# Minibinder interface review: a HicB family antitoxin

The target was a type II toxin-antitoxin system HicB family antitoxin from Gammaproteobacteria.

Target sequence: MDIQFPAVFEPQEPSGFFVRFVDIPEAITQGEDRIECEYNGAEVLSLILEEYFETEREIPRPSANVKNAHYIAPDAEIQAALLNRWAKNNLPSNGHVVIAPPPTTKECFTKAGQAMATG

Starting binder: EPLEFLRLRKLRGKTRFEFRPKIDEDGNYAIVNLETEGGIRMRIYISVKDGRIKIFLISREPITDEEIREEIREIMRELRREVREALEEEAQ

This is the structural model for those sequences.
Amino acid sequence: MDIQFPAVFEPQEPSGFFVRFVDIPEAITQGEDRIECEYNGAEVLSLILEEYFETEREIPRPSANVKNAHYIAPDAEIQAALLNRWAKNNLPSNGHVVIAPPPTTKECFTKAGQAMATG
Amino acid sequence: EPLEFLRLRKLRGKTRFEFRPKIDEDGNYAIVNLETEGGIRMRIYISVKDGRIKIFLISREPITDEEIREEIREIMRELRREVREALEEEAQ
Repeated sequence: MDIQFPAVFEPQEPSGFFVRFVDIPEAITQGEDRIECEYNGAEVLSLILEEYFETEREIPRPSANVKNAHYIAPDAEIQAALLNRWAKNNLPSNGHVVIAPPPTTKECFTKAGQAMATG
Repeated sequence: EPLEFLRLRKLRGKTRFEFRPKIDEDGNYAIVNLETEGGIRMRIYISVKDGRIKIFLISREPITDEEIREEIREIMRELRREVREALEEEAQ
């Protein structure tokens, strides 16, 4: 149901884990345990996907069945935008598509700073 | 102000960085701008709230070079250590 991307939790010194996404190597975060890694992973995933929308880059599809991966979903607003983007890319230009309104994605870097300060 | 005194020395030989703290009424955060030799720009966000350290890295381009990824891991590990030390100094 949810769109999810595989993340790898890599142990780090002296404690905790690095979190990286198999398909989105430009987003990295950290957490002390798996719950924190999943939470922080969802936040950085949402932020990097907003950057993809802002820069109009092709958005990678999540790899399936990645071993030892934790599948993490971005915010619901981002998931809706992904569906619209991928539906548009998969249909002929003369096809009819019912597209949900995209989320507001202005100033991706500014949103990241604000989210960290409020969060 | 724990993040105002965060000191990032030579974390990596060939990666340039610029430290810019920003503090608002909801808490502390800092932005570290990084650029590799190849011109790949990255930004690290550091937030401290309720004793919890959050560090995110976001790059404007895919990072496919494993050597650069390892440098990033070292930078983020050092950043976390330095933030923790700065927080401990403020608590004393």

Nothing was tested at the bench, so every structure and every effect on binding is a model's prediction.

## The loop after strand 3 and the face of strand 2

Trial 1 made the mutation P62R in the loop after the binder's third strand, where the proline rested against target E26. The variant was predicted to bind worse than the starting design and could not be placed reliably on the target. Arginine might seem a natural partner for glutamate, but proline's rigidity may have mattered more.

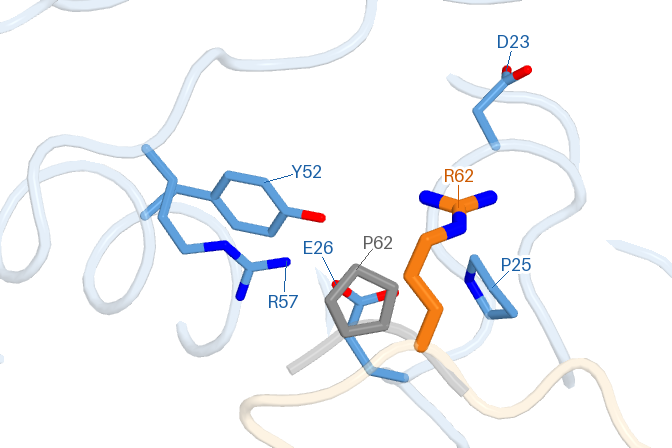
P62R near target P25, E26 and R57, with the old side chain gray, the new one orange and target residues blue. Throughout, dashed lines are the polar contacts of just the one model drawn; the text follows the consensus of the predictions, so the two can differ.

Trial 2 tested R43Y on strand 2 of the binder, replacing an arginine with no consistent target contact. The mutation was predicted to be harmful. The binding arrangement became uncertain, leaving no contacts from which to read a cause.

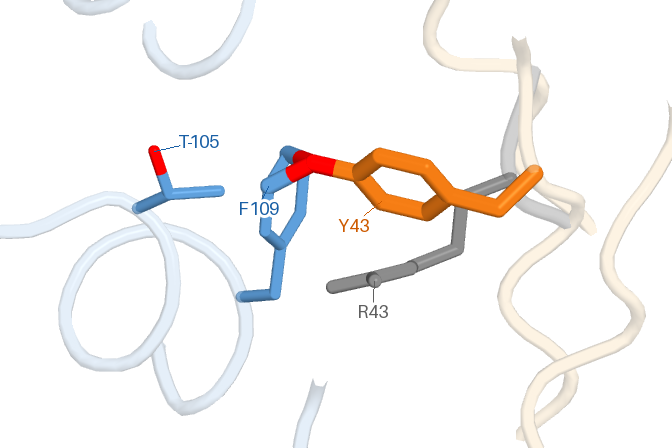
R43Y with target T105 and F109.

Trial 3 put glutamine in place of the same arginine, R43Q, and the modelled interface deteriorated. Q43 found no lasting partner either. The binder moved, its R80 forming a salt bridge with target E36 while its P62 left target E26. Both replacements removed a positive charge, which may have been useful near this acidic target surface.

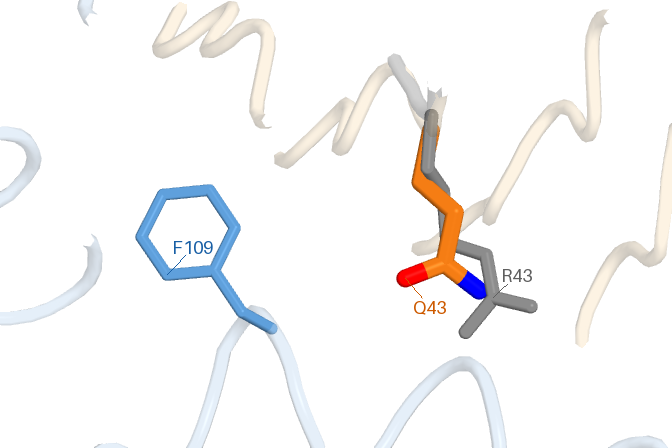
R43Q with target F109.

Trial 4 introduced I63M in the binder's loop, where isoleucine only grazed target P25 and E26. The result was a large predicted loss, with no dependable placement of the binder. Such light contacts did not explain it, though the branched isoleucine may have helped shape the loop. The starting design remained the current lead.

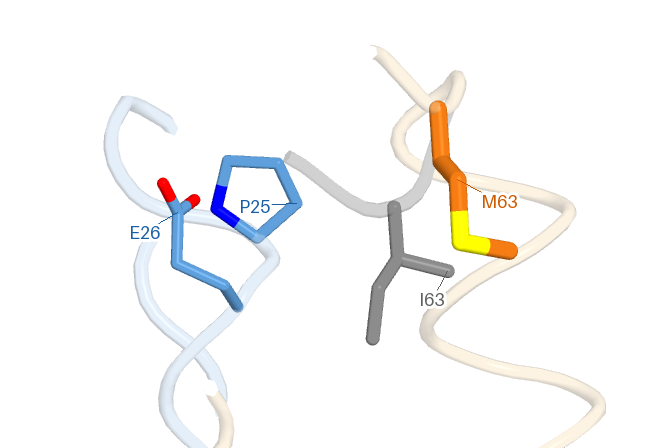
I63M, laid onto the earlier design's pose, beside target P25 and E26.

## Helix 1 and the end of strand 3

Trial 5 reversed a charge on the binder's helix with R77E. The arginine had only brushed target E13, F18 and Q30. This variant was predicted to bind better and became the current lead. E77 lay against target Q12 and hydrogen-bonded to the backbone of E13, in a shifted pose that gave up the salt bridge from binder R60 to target E51. Glutamate can accept a hydrogen bond from a backbone NH, which an arginine side chain cannot, and that may have helped seat the helix.

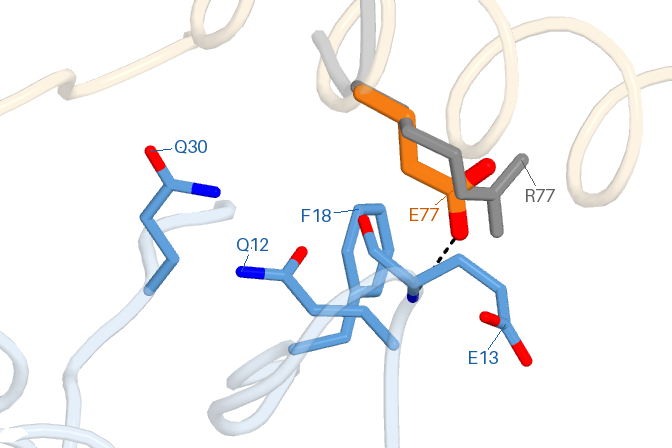
R77E among target Q12, E13, F18 and Q30.

Trial 6 tried S59A at the end of strand 3, where the binder's serine touched target E26 and shared a backbone hydrogen bond with it. The mutation was predicted to be harmless but no better, and was not kept. Alanine preserved both interactions, although binder I55 lost touch with target Q30. The serine hydroxyl appeared dispensable.

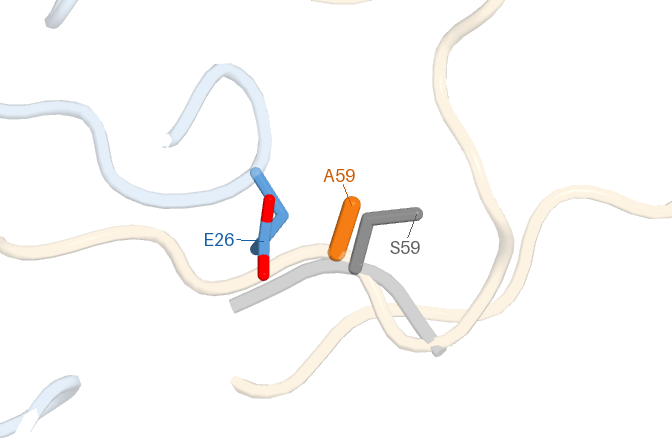
S59A beside target E26, with the old binder laid onto the new pose.

Trial 7 made R80L on the binder's helix. In the current lead, this arginine only skimmed target Q12, S15, Q30 and E32. Predicted binding was essentially unchanged, so the arginine stayed. Leucine still grazed Q12 and Q30. As the pose adjusted, the backbone of binder I53 gained a hydrogen bond to target Q30, while binder I55 and M76 lost contact with target Q30 and I28, respectively. These changes may have offset one another.

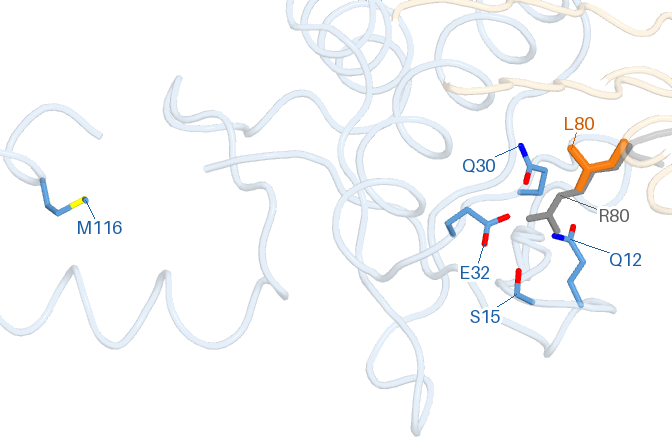
R80L near target Q12, S15, Q30 and E32.

## Along strand 3

Trial 8 introduced F56Q. The binder's phenylalanine lay against T29 on a target strand and N40, E43, V44 and L47 on a target helix. The modelled interface deteriorated sharply. Glutamine hydrogen-bonded to target E43 and touched V44, and the shifted binder recovered the salt bridge from its R60 to target E51. Those polar interactions apparently could not replace the ring's broad nonpolar surface.

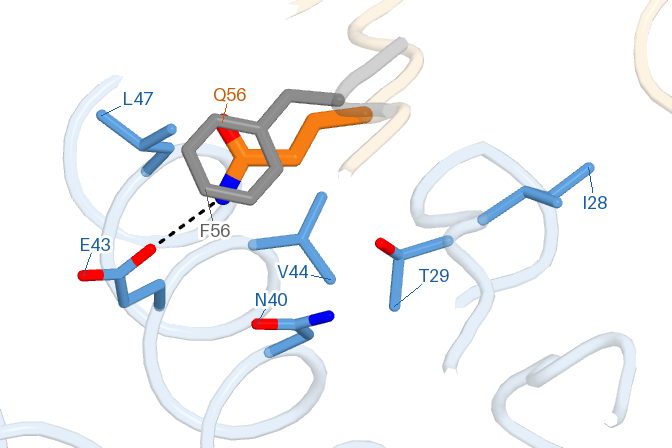
F56Q with target T29, N40, E43, V44 and L47, the old binder laid onto the new pose.

Trial 9 added a hydroxyl to that same closely surrounded ring, F56Y. It brought a predicted loss, smaller than with glutamine. Tyrosine kept all of phenylalanine's partners and added a hydrogen bond to target E43, so the contacts alone did not explain the outcome. Stripping water from the hydroxyl, or making room for it, may have cost more than the bond returned.

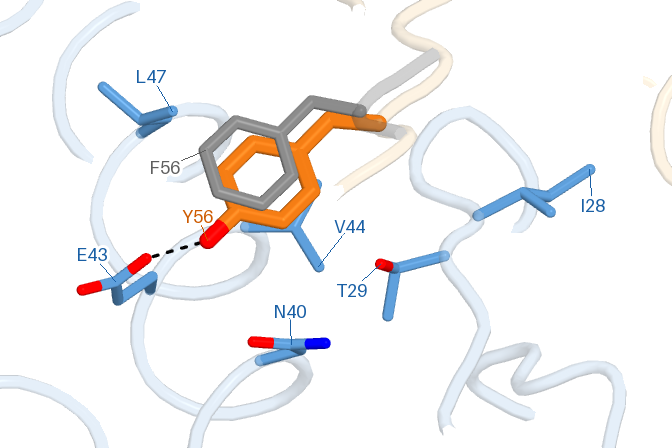
F56Y with target T29, N40, E43, V44 and L47, the old binder laid onto the new pose.

Trial 10 changed the neighbouring binder residue with I55M. The isoleucine touched target Q30, and its backbone hydrogen-bonded to T29. The mutation was predicted to be very harmful. In a shifted pose, methionine lay against target E43, V44 and L47, the patch used by binder F56, which lost N40. Binder L57 and S59 lost their backbone hydrogen bonds to target I28 and E26. Binder P62, I63 and R69 gained contacts with target P25, I28 and E10, respectively, but these probably could not make up for the broken strand pairing.

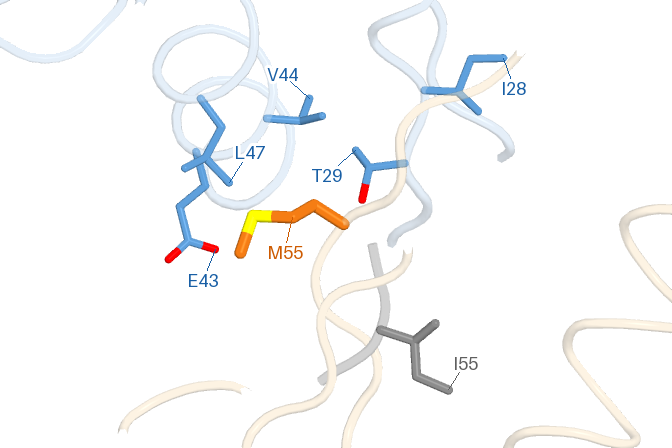
I55M with target T29, E43, V44 and L47, the old binder laid onto the new pose.

Trial 11 tested S59R, replacing the binder's serine beside target E26. The variant was predicted to bind far worse. Arginine kept the backbone bond and the contact with E26 but formed no salt bridge. The binder moved, and its M76 and E77 lost target I28 and Q12, respectively. Since alanine had been tolerated, the long, charged side chain may have been hard to accommodate without displacing the helix.

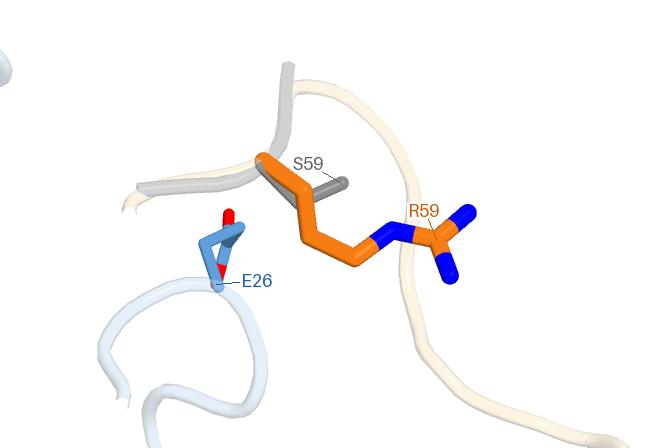
S59R beside target E26.

Trial 12 removed that serine's side chain altogether with S59G. The mutation was predicted to be neutral and was not adopted. Glycine no longer nestled against target E26 but retained the backbone bond. The backbone of binder R60 gained a hydrogen bond to target R57, and binder R69 was no longer close to the like charge of target R20. Position 59 seemed to contribute mainly through its backbone.

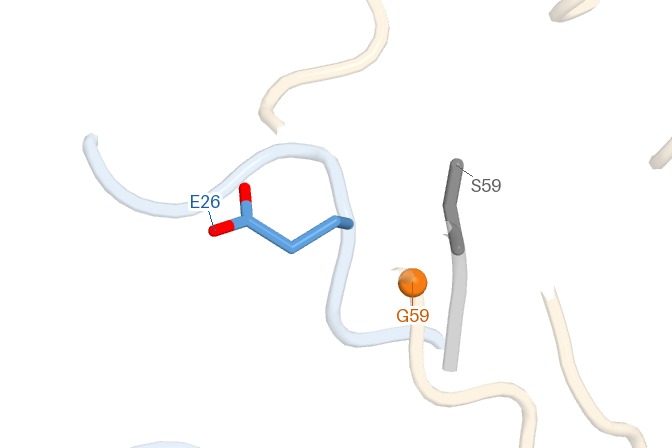
S59G beside target E26, with the old binder laid onto the new pose.

Trial 13 made F56V, exchanging the binder's ring between target T29 and the target helix for a small, branched side chain. A large predicted loss followed. Valine reached only target V44. Taken with glutamine and tyrosine, this suggested that the site needed both the size of a ring and a wholly nonpolar side chain.

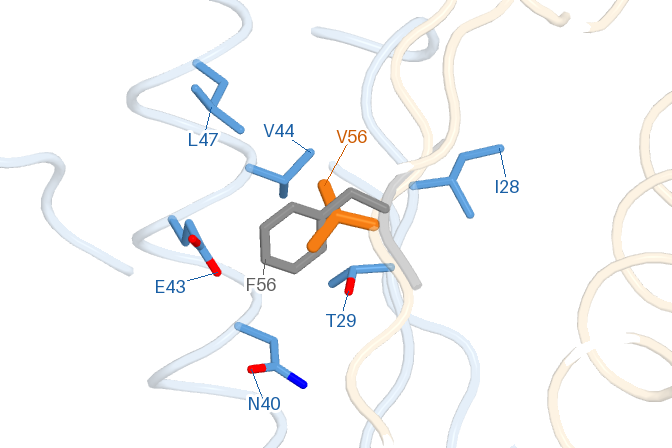
F56V with target T29, N40, E43, V44 and L47.

## The helix, loops and strand around the target's sheet

Trial 14 introduced M76F on the binder's helix, where methionine covered target F18, I28, T29 and Q30. The modelled interface improved, and the variant, which also carried R77E, became the current lead. Phenylalanine touched the same residues. The backbone of binder I53 gained a hydrogen bond to target Q30, and binder R60 regained its salt bridge with target E51. A broad, rigid ring plausibly filled this largely nonpolar patch better than a flexible chain.

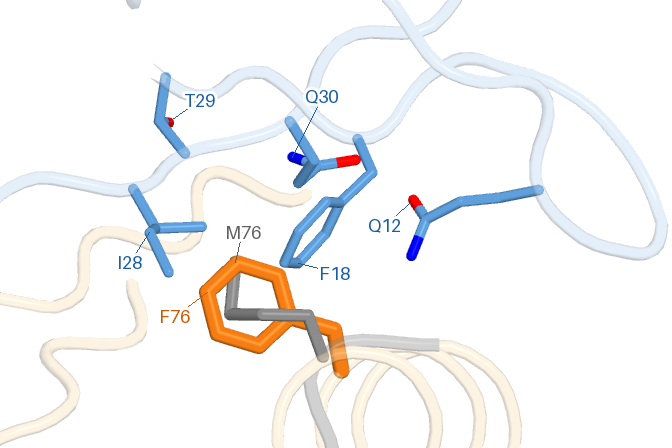
M76F with target F18, I28, T29 and Q30, the old binder laid onto the new pose.

Trial 15 tried I63P in the binder's loop, where isoleucine now made only faint contact with target P25 and I28. It was predicted to be harmful. Proline settled against target P25 and E26, binder Y29 hydrogen-bonded to target E43, and binder I58 reached target L47. However, binder I53, P62 and R73 lost their interactions with target Q30, E26 and F18, respectively. As with methionine, the loop may have lost a shape that isoleucine supported.

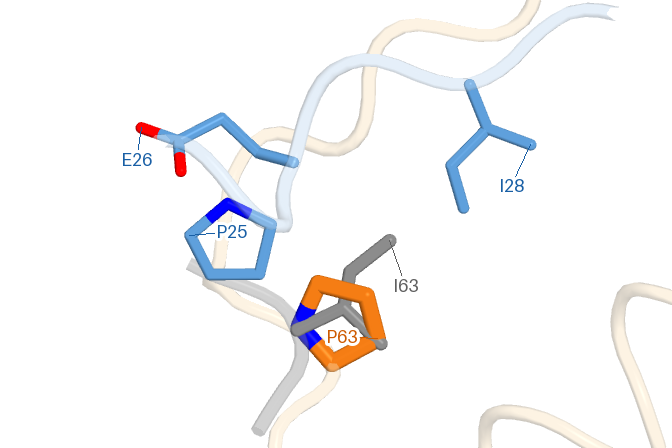
I63P with target P25, E26 and I28.

Trial 16 made K22R in another binder loop, at a lysine with no stable target partner. Predicted binding stayed about the same, and the current lead was retained. Arginine also found no partner, while binder R84 lost a salt bridge to target E32. Little effect was consistent with a swap that preserved charge outside the main interface.

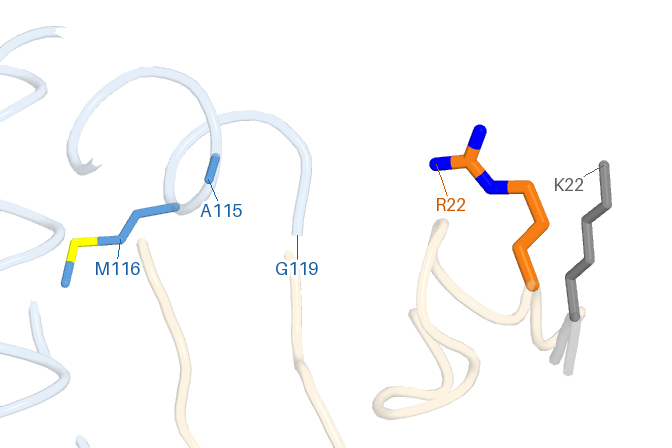
K22R with target A115, M116 and G119.

Trial 17 tested I55L on strand 3, where the binder's isoleucine touched target Q30 and bonded to T29 through its backbone. This gave a predicted gain and became the current lead. Leucine kept the T29 bond but left Q30, as did binder I53. In the shifted pose, binder K54 lost target N40 and its salt bridge to E43. Binder Y29 instead lay against target E43 and hydrogen-bonded to it, and binder R43 formed a salt bridge with target E51. The benefit seemed indirect: leucine may have let the binder settle differently while preserving the strand pairing that methionine had disrupted.

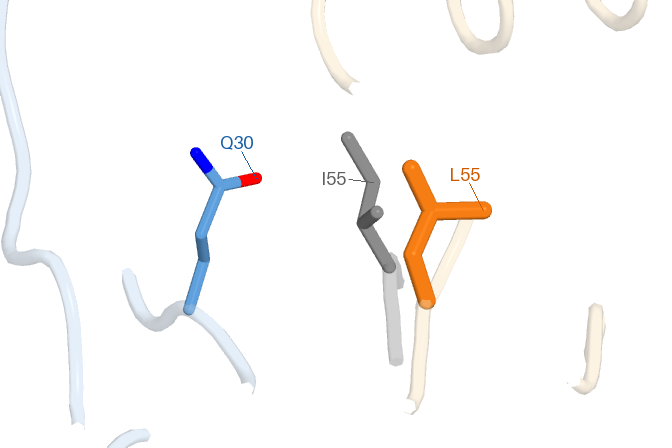
I55L beside target Q30.

Trial 18 made L57G. The binder's leucine both leaned on target I28 and paired with its backbone. The variant was predicted to bind worse and was set aside. Glycine kept the backbone bond but lost the side-chain contact, and binder F76 lost target T29. Removing the leucine probably left a gap in the nonpolar cluster around I28 and made the strand more flexible.

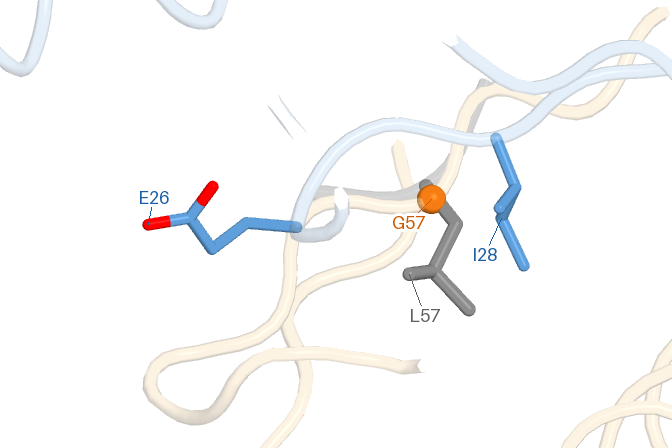
L57G with target E26 and I28.

## The interface as a whole

The best design came from trial 17 and carried R77E, M76F and I55L. It was predicted to bind far better than the starting design, with a confidently modelled interface.

Final binder: EPLEFLRLRKLRGKTRFEFRPKIDEDGNYAIVNLETEGGIRMRIYISVKDGRIKLFLISREPITDEEIREEIREIFEELRREVREALEEEAQ

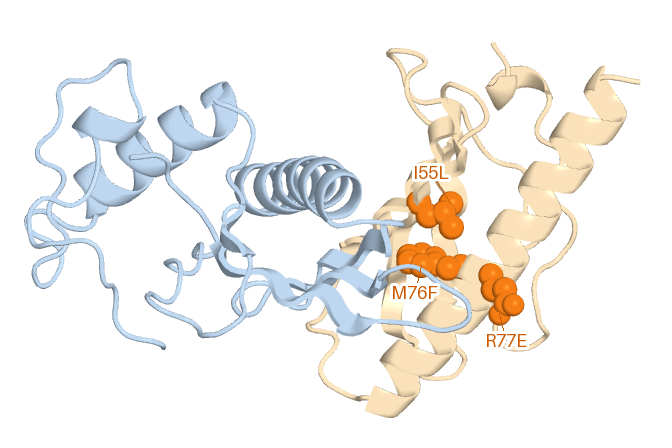
The final complex, with the target pale blue, the binder pale orange and the side chains that differ from the start as orange spheres.

The predictions favored a binder strand laid along the edge of the target's sheet, with backbone hydrogen bonds from binder positions 55, 57 and 59 to target T29, I28 and E26. Leucine suited 55 and 57, while 59 tolerated serine, alanine or glycine. Phenylalanine was preferred at binder 56, against target N40, E43, V44 and L47, and at binder 76, over target I28, T29 and Q30. Next to target P25, the binder's loop did best with P62 and I63.

Around that core, the favored design paired binder R43 and R60 with target E51, binder R52 with target E36, binder R73 with target E10 and binder Y29 with target E43. Most of these pairs were never tested individually. Glutamate was preferred to arginine at binder 77, although its contacts with target Q12 and E13 did not persist in the final model.

The predictions argued against a smaller or more polar residue at binder 56, methionine at 55, glycine at 57, arginine at 59 or 62, methionine or proline at 63, and tyrosine or glutamine at 43. Extra polar contacts did not rescue variants that gave up the nonpolar core or the strand pairing.